The target is the probable RNA polymerase sigma factor RfaY from Pirellulaceae.

Target sequence: MNTNTPTAVLAAQWVRAQPAVAAFITSMIPDFHDAEEILQQTAVTATEKFAEYDSERPFIAWAIGLARIEALRFRQSRGRDRHVFDSEMLDLMAEAVEQEHKQAAEVRTALKTCLQKTSGRVRQVHELHYGKGMTPRAIAQHLATTENSIFVALHRARNVLRQCIGQQLSRNEA

Starting nanobody binder, numbered sequentially along the chain: DVQLVESGGGLVQPGGSLRLSCAASESKFVYFAIAWYRQGPGEQRELVAVINSFGFTSYADSVKGRFTISRDNAKNMVYLLMSNLRPEDTAVYYCNRRGRGPWGQGTQVTVSS

Predicted starting complex, target first:
Amino acid sequence: MNTNTPTAVLAAQWVRAQPAVAAFITSMIPDFHDAEEILQQTAVTATEKFAEYDSERPFIAWAIGLARIEALRFRQSRGRDRHVFDSEMLDLMAEAVEQEHKQAAEVRTALKTCLQKTSGRVRQVHELHYGKGMTPRAIAQHLATTENSIFVALHRARNVLRQCIGQQLSRNEA
Amino acid sequence: DVQLVESGGGLVQPGGSLRLSCAASESKFVYFAIAWYRQGPGEQRELVAVINSFGFTSYADSVKGRFTISRDNAKNMVYLLMSNLRPEDTAVYYCNRRGRGPWGQGTQVTVSS
């Protein structure tokens, strides 16, 4: 009857967004139980912060932004930082979901495919930075090269991945 | 970003009431989450209340039960009704799209006997 109450509006938005949010979380947090806990905390935070939601922005994009924060907070709260995801990778995924109007699972699959296509120094630097959490300075020392060379490689990797993801998602539309 | 204009401030006795207004000139206002902030002398600007386009509201603990945020989309207005005012509510009040865009001049609220 009165499904247009503020609570009903939030519930409808969340139900529509939850599969994409869950897929985003599982792409960054491999443990299923940890991912489920982060999803639950994201839902709580979305409820608490919905008054701050600006509807000019798609709800899914806003919810994924919350999930990114919760995932980072969760990993830090474990008392050690074994694996720091670069906020640039999380932003890349959130950007692709928003711009391509695709589910996060499709974007994650495209990202995985595109990561497999990287090779040489770009792949090596990407794996050290994102996989092992090394700073550009540490990577430069490890590879006996300059910090600037590592910054260039990471920037190039981001652009290549953005273009590759866009191409993968466009092919699926055709 | 959107330009917002605050008004309705003034001098009021403790326990009194005052209604602040936030006006927008931009038609996209109906989609924005609009927040009221306040800044006392020598203090940092703090969030007081927020309302989204769906009418959801949230309040700082210090003002819950005393302040009410509301909106009138037909008039492109957001209001802050302040009741049971206390001396510590004395501040310049600003409305803003959650810290986005330029801050206005604000409107002074002074609570004193």
């Amino acid at each position: 009857m009165n499904t247009n109450t503020p609570t009903a509006v939030l519930a409808a938005q969340w139900v529509r967004a939850q599969p994409a949010v869950a897929a985003f979380i599982t792409s960054m947090i491999p443990d299923f139980h940890d991912a489920e806990e982060i999803l639950q905390q994201t839902a709580v935070t979305a409820t608490e912060k919905f008054a701050e939601y600006d509807s000019e922005r798609p709800f899914i994009a806003w919810a994924i932004g919350l999930a990114r924060i919760e995932a980072l907070r969760f990993r830090q709260s474990r008392g050690r930082d074994r694996h720091v995801f670069d906020s640039e990778m999380l932003d890349l995924m959130a950007e692709a979901v928003e711009q391509e109007h695709k589910q996060a699972a499709e974007v994650r699959t495209a990202l995985k495919t595109c990561l497999q296509k990287t090779s040489g120094r770009v792949r090596q630097v990407h794996e050290l930075h994102y996989g092992k959490g090394m700073t550009p300075r540490a990577i430069a020392q490890h590879l006996a090269t300059t910090e600037n060379s590592i910054f260039v490689a990471l920037h190039r990797a981001r652009n290549v991945l953005r273009q590759c993801i866009g191409q993968q998602l466009s092919r699926n539309e055709a | 970003d959107v330009q917002l204009v605050e008004s309705g401030g003034g001098l009021v006795q403790p326990g009194g009431s005052l209604r602040l207004s936030c006006a927008a000139s931009e038609s996209k206002f109906v989609y924005f989450a609009i927040a009221w902030y306040r800044q006392g002398p020598g203090e940092q600007r703090e969030l007081v209340a927020v309302i989204n386009s769906f009418g959801f509201t949230s309040y700082a603990d210090s003002v819950k039960g005393r302040f009410t945020i509301s909106r009138d989309n037909a008039k492109n207005m957001v209001y802050l009704l302040m009741s049971n005012l206390r001396p510590e509510d004395t501040a310049v009040y600003y409305c803003n799209r959650r810290g986005r865009g330029p801050w206005g001049q604000g409107t002074q609220v002074t609570v004193s006997s």

All structures and effects on binding described here are computed estimates, not measured results.

The first design combines Phe56Tyr in CDR2 with Arg98His in CDR3. Phe56 packs against target Pro6, Phe50 and Ala51, and Arg98 forms a salt bridge with target Glu52. The predicted effect on binding is favorable, and both mutations are kept. Tyr56 retains the packing, extends it to target Leu10 and hydrogen-bonds to the backbone of target Thr7 and Leu10, while His98 rests against target Glu52 without the salt bridge. The new hydroxyl plausibly anchors the ring to the target helix, although neither mutation is tested alone.

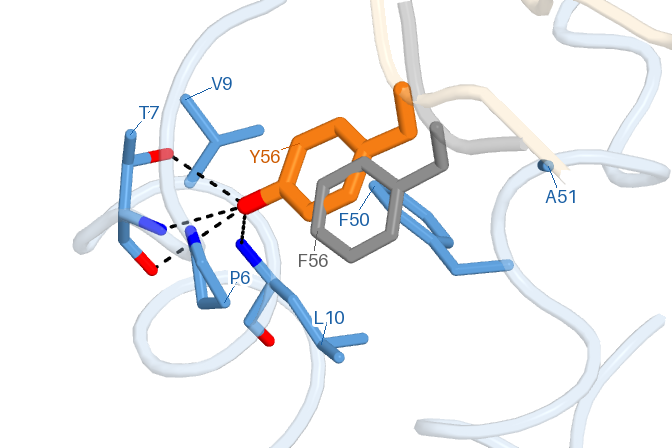
Phe56Tyr near target Pro6, Thr7, Leu10 and Phe50, with the old side chain gray, the new one orange and target residues blue. Dashes in these pictures mark polar contacts in a single prediction; the discussion ignores those that don't recur across predictions.

The next design carries Lys28Pro in CDR1, with Tyr56Asn and Thr57Arg. Lys28 pairs with target Glu56, Tyr56 lies against the helices, and Thr57 grazes target Ala51. With the best design so far as the baseline, these mutations sharply lower predicted affinity and are discarded. No reliable binding arrangement emerges. Losing both an aromatic surface and a charge pair may be responsible.

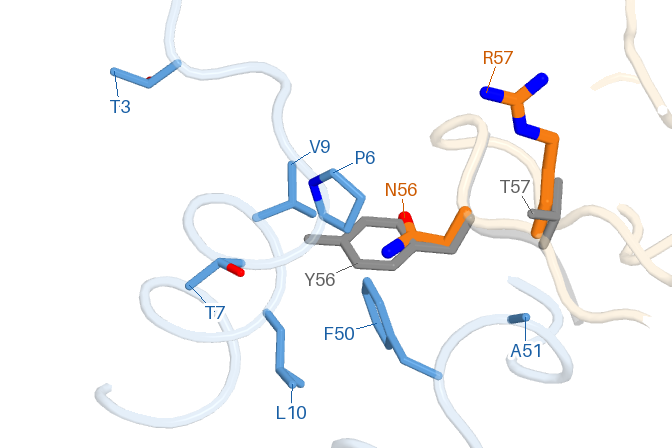
Tyr56Asn and Thr57Arg near target Pro6, Leu10, Phe50 and Ala51.

Four changes are then made to the binder: Asn52Pro, Tyr56Phe, Ser58Gly and His98Thr. Asn52 hydrogen-bonds to the backbone of target Phe50 and Ala51, Tyr56 to that of target Thr7 and Leu10, Ser58 brushes target Ala51, and His98 contacts target Glu52. The predicted outcome is a steep decline, and none is retained. The complex cannot be modelled with confidence. Phe56 is tolerated in the starting binder, so suspicion falls more on Pro52, which can donate no hydrogen bond.

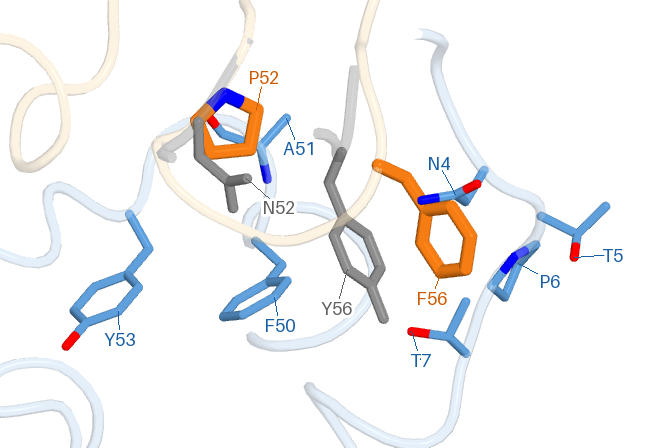
Tyr56Phe and Asn52Pro, overlaid on the earlier pose, near target Pro6, Phe50 and Ala51.

Ala33His, Asn52Phe and Ser53Lys follow. Ala33 sits against target Glu52 and Asp54, Asn52 holds the target backbone, and Ser53 hydrogen-bonds to target Ser55. Taken together, the mutations appear in the prediction to disfavor binding strongly, and they are dropped. The binder's placement becomes uncertain, perhaps because three larger side chains crowd a closely fitting region.

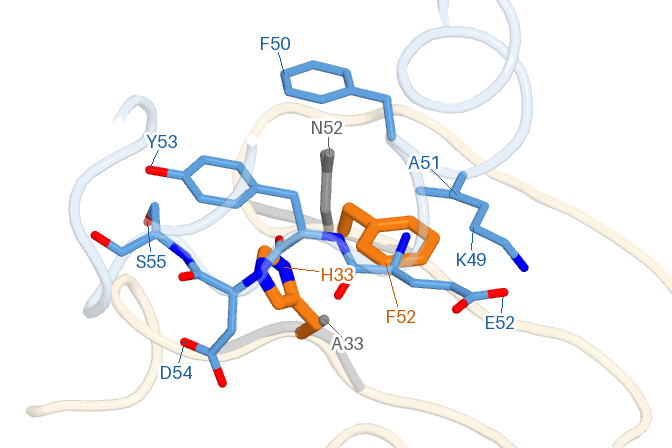
Asn52Phe and Ala33His, overlaid on the earlier pose, near target Phe50, Ala51, Glu52 and Asp54.

Ala33Pro alters only the CDR1 alanine that lies against target Glu52 and Asp54. Within the binder, this change greatly decreases predicted affinity, so alanine stays. No dependable pose is found. Proline lacks an amide hydrogen and restricts the backbone, either of which could spoil the approach to the target loop.

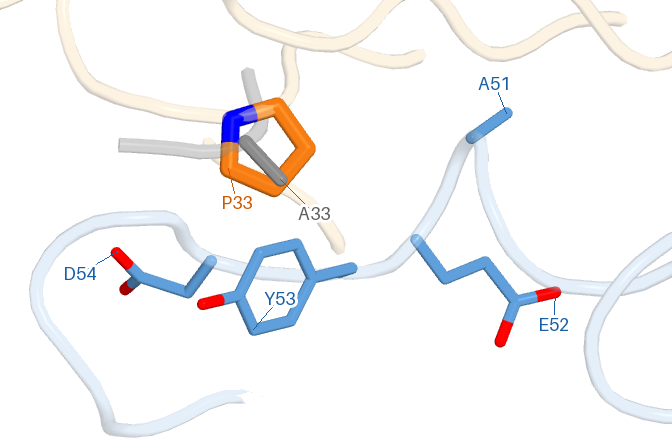
Ala33Pro near target Glu52, Tyr53 and Asp54.

Thr57Pro replaces a CDR2 residue that makes only glancing contact with target Ala51. Under this variant, interaction with the target is predicted to be favored, and the mutation is carried forward. Pro57 remains peripheral, but other contacts shift. The Ala33 backbone gains a hydrogen bond to target Asp54, Asn52 packs against target Phe50, and Tyr56 trades its hydrogen bond to target Thr7 for packing. Proline may therefore act indirectly, by holding CDR2 in a suitable shape.

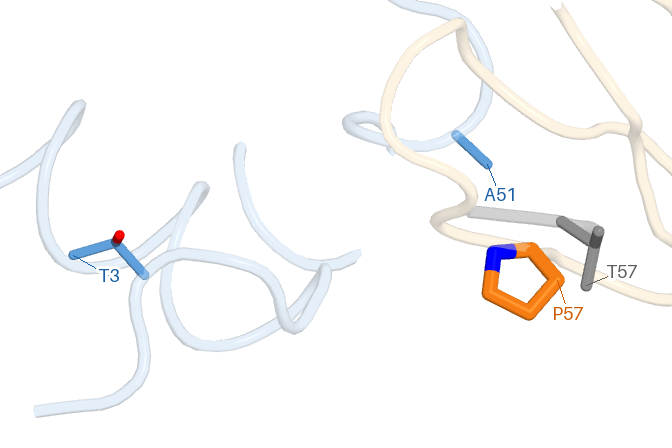
Thr57Pro near target Thr3 and Ala51.

The following design combines Val30Lys, Tyr31Gly, Ile34Met and Ser58Lys. Val30 and Ile34 have no consistent target contact, Tyr31 packs against target Glu56 and bonds through its backbone to target Ser55, and Ser58 just reaches target Ala51. The computed effect on binding is favorable, and all four are kept. Gly31 preserves the backbone-to-backbone bond, suggesting that the ring is dispensable, and Lys58 hydrogen-bonds to the backbone of target Glu48. Lys30 only skims target Ser55, Met34 makes no steady contact, and His98 loses a hydrogen bond to target Glu52. Added positive charge may suit this acidic surface, but no single mutation can be credited.

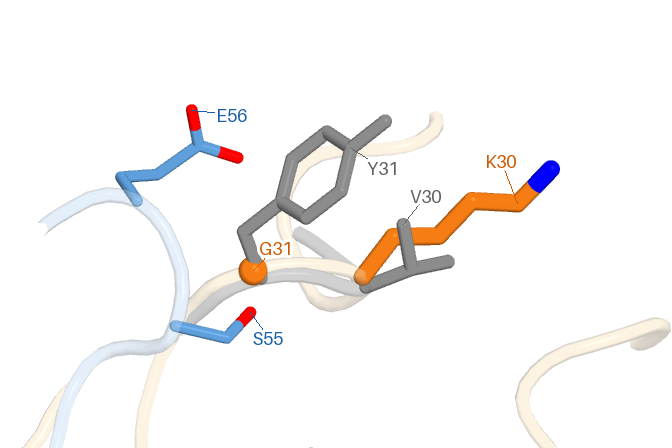
Tyr31Gly and Val30Lys near target Ser55 and Glu56.

Gly31Ser, Phe32Lys, Tyr56Ile and Lys58Val come next. Gly31 bonds to target Ser55, Phe32 lies against target Glu56, and Lys58 bonds to target Glu48. Tyr56 covers target Pro6, Thr7, Leu10, Phe50 and Ala51, and now bonds to the backbone of target Thr47. Relative to the best design so far, the set markedly lowers predicted affinity and is not adopted. With no trustworthy pose, the cause is uncertain, but isoleucine and valine cannot supply the side-chain hydrogen bonds they replace.

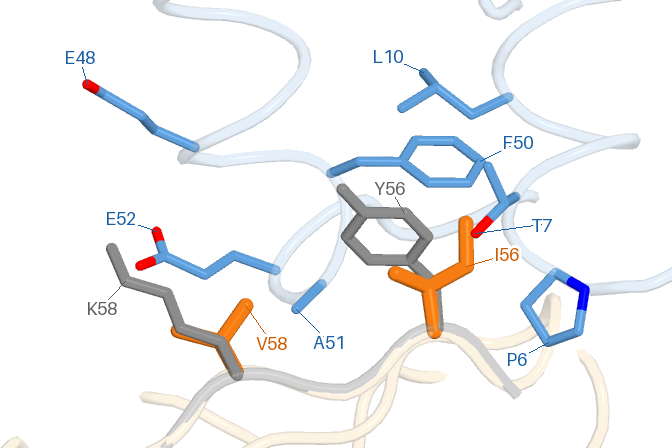
Tyr56Ile and Lys58Val, overlaid on the earlier pose, near target Pro6, Leu10, Glu48 and Phe50.

Three changes are made to the binder: Phe32Lys, Phe54Tyr and Arg100Gly. Phe32 contacts target Glu56, Phe54 packs against target Val9, Phe50, Tyr53 and Ser55, and Arg100 by now has no steady contact. The predicted outcome is an improvement, and all three are retained. Lys32 forms a salt bridge with target Glu56, and Tyr54 keeps the same packing partners. Gly100 makes no steady contact, and Arg97 loses its salt bridge to target Asp54. The new charge pair is a plausible contributor, and Lys32 alone seems unlikely to explain the preceding decline.

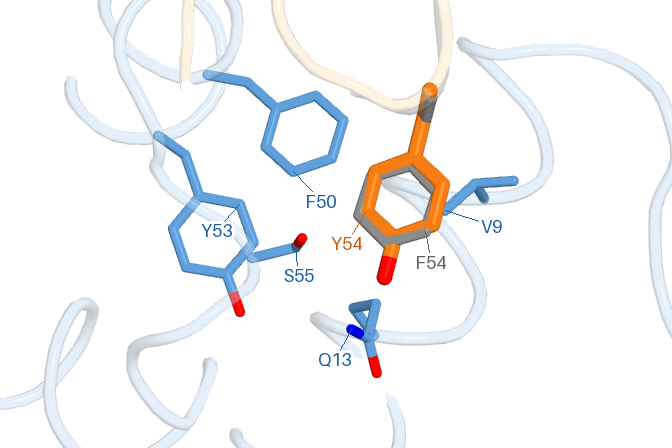
Phe54Tyr near target Val9, Gln13, Phe50, Tyr53 and Ser55.

Ile51Leu, Asn52Trp, Gly55Ser and Tyr56Ala all fall in CDR2. Ile51 and Gly55 lightly touch target Ala51 and Pro6, respectively, while Asn52 and Tyr56 both pack around target Phe50 and bond to the target backbone. As a group, the mutations are predicted to disfavor binding heavily and are set aside. No credible complex results. Tryptophan probably overfills the space at position 52, while alanine leaves the tyrosine's site largely empty.

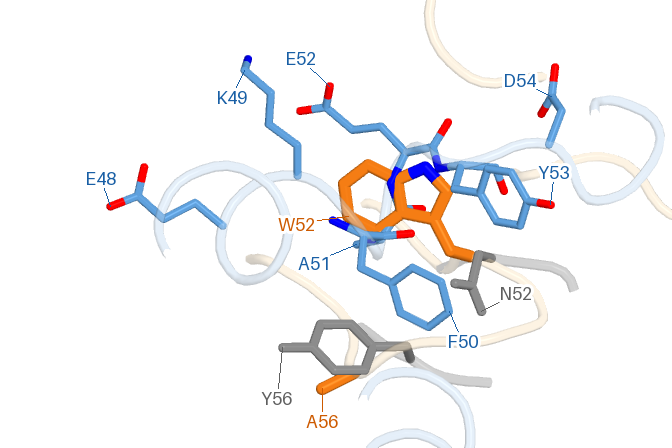
Tyr56Ala and Asn52Trp, overlaid on the earlier pose, near target Phe50, Ala51 and Glu52.

Pro57Phe exchanges the proline that grazes target Ala51. This change decreases the binder's modelled affinity, and proline is kept. Phe57 contacts the target no more than proline does, while Tyr56 switches its hydrogen bonding from target Thr47 back to Thr7 and Leu10. These contacts do not clearly explain the decline, but it fits a role for proline in shaping the loop.

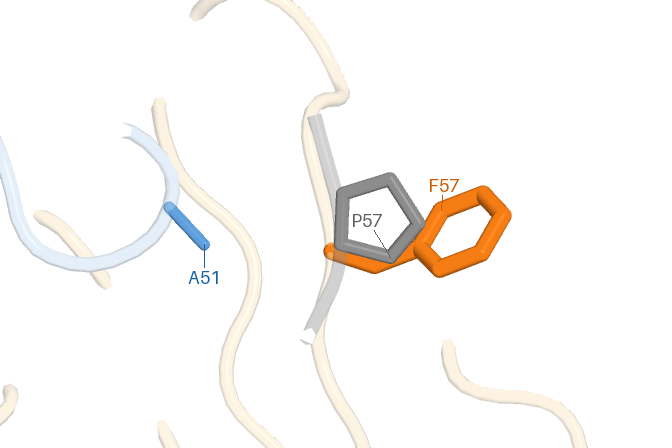
Pro57Phe near target Ala51.

Lys32Gln and Tyr56Arg replace the lysine paired with target Glu56 and the tyrosine seated between target Pro6 and Phe50. Under this variant, interaction is expected to be strongly disfavored, and both are rejected. The binding mode is unresolved. Glutamine cannot form the salt bridge, and a flexible, charged arginine probably suits the largely nonpolar patch poorly.

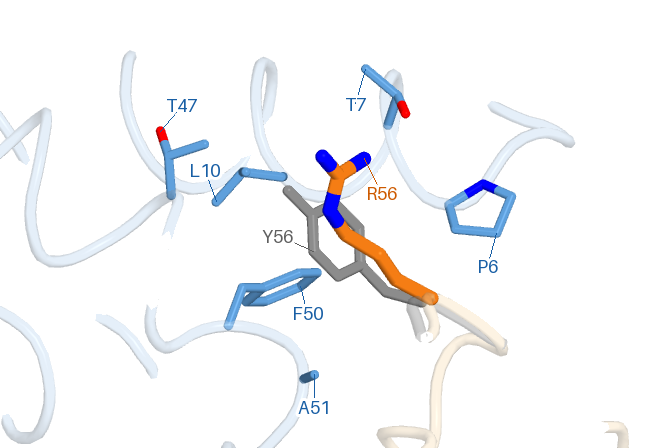
Tyr56Arg, overlaid on the earlier pose, near target Pro6, Leu10, Thr47 and Phe50.

Another design carries Ser53Leu, Tyr54Asp and Tyr56Asn. Ser53 bonds to target Ser55, and the two tyrosines pack around target Phe50 and its neighbors. The predicted effect on binding is severely detrimental, and the best design so far stands. No pose is well supported. Small polar side chains presumably cannot replace the two rings, and Asp54 adds negative charge near an acidic surface.

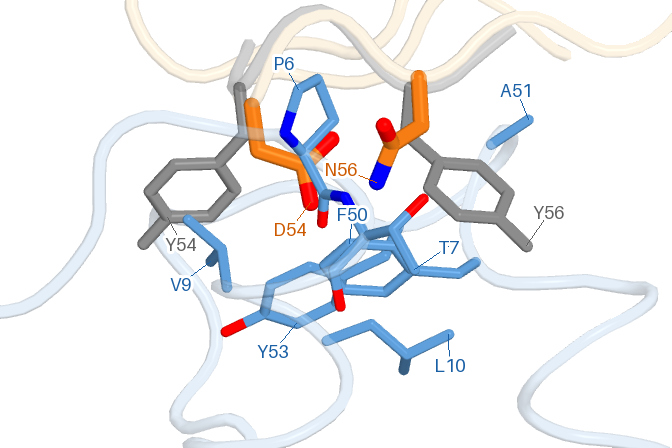
Tyr56Asn and Tyr54Asp, overlaid on the earlier pose, near target Pro6, Val9, Phe50 and Tyr53.

Gly31Thr, Lys32Arg and Tyr56Lys alter the residues that contact target Ser55, target Glu56 and the nonpolar patch, respectively. Against the best design so far, they lower computed affinity substantially and are not kept. The binder has no well-defined position. Because Arg32 conserves the charge, the lost ring at position 56 or the bulkier residue at 31 is the likelier cause.

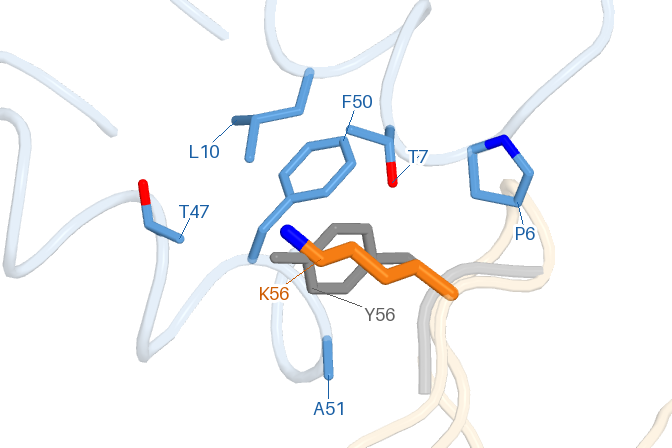
Tyr56Lys, overlaid on the earlier pose, near target Pro6, Leu10, Thr47 and Phe50.

Three aromatic residues are introduced by Asn52Phe, Pro57Phe and Lys58Tyr. Asn52 bonds to target Phe50 and Ala51, Pro57 skims target Ala51, and Lys58 bonds to target Glu48 and now also forms a salt bridge with target Glu52. The predicted outcome is a large decline, and the mutations are discarded. No convincing pose remains. Pro57Phe alone is less damaging, so the polar contacts lost at positions 52 and 58 probably add to the cost.

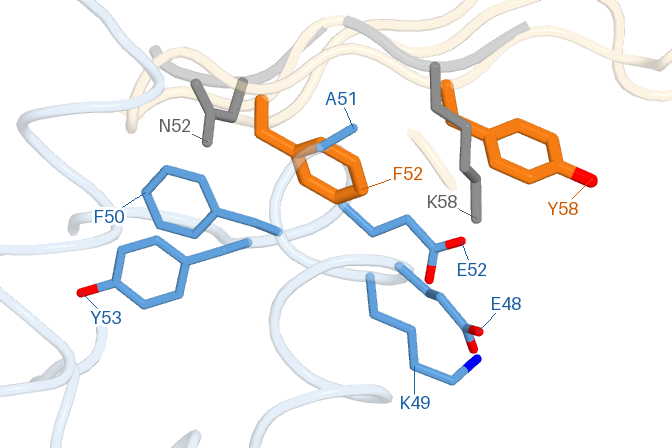
Lys58Tyr and Asn52Phe, overlaid on the earlier pose, near target Glu48, Phe50, Ala51 and Glu52.

The best design overall carries Val30Lys, Tyr31Gly, Phe32Lys, Ile34Met, Phe54Tyr, Phe56Tyr, Thr57Pro, Ser58Lys, Arg98His and Arg100Gly. It is predicted to bind far better than the starting nanobody, with a confidently modelled interface.

Final sequence: DVQLVESGGGLVQPGGSLRLSCAASESKFKGKAMAWYRQGPGEQRELVAVINSYGYPKYADSVKGRFTISRDNAKNMVYLLMSNLRPEDTAVYYCNRHGGGPWGQGTQVTVSS

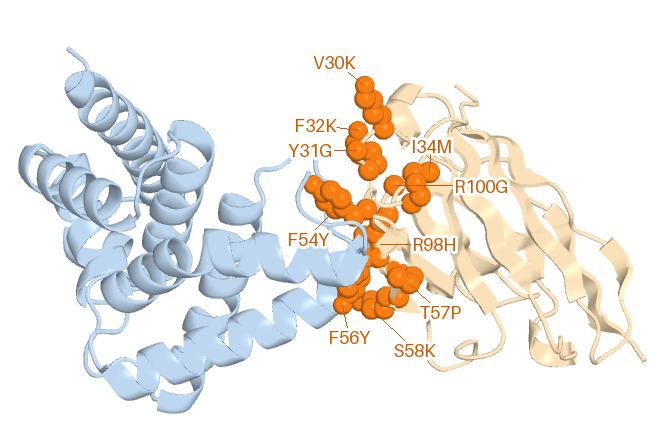
The final complex, with the target pale blue, the binder pale orange and side chains that differ from the start as orange spheres.

The predictions favor aromatic residues at binder positions 54 and 56, with tyrosines covering the patch around target Pro6, Val9, Leu10 and Phe50. They favor compact residues along the adjoining stretch: Asn52 bonding to the backbone of target Phe50 and Ala51, Gly31 and Ser53 to target Ser55, and Ala33 to target Asp54. Lysines at 32 and 58 complement target Glu56 and Glu52, binder Val50 and His98 add packing against that same Glu52, and proline is preferred at 57. The predictions argue against proline at 33, bulky residues or proline at 52, and nonaromatic residues at 56, although the evidence for the latter two positions comes only from combined mutations.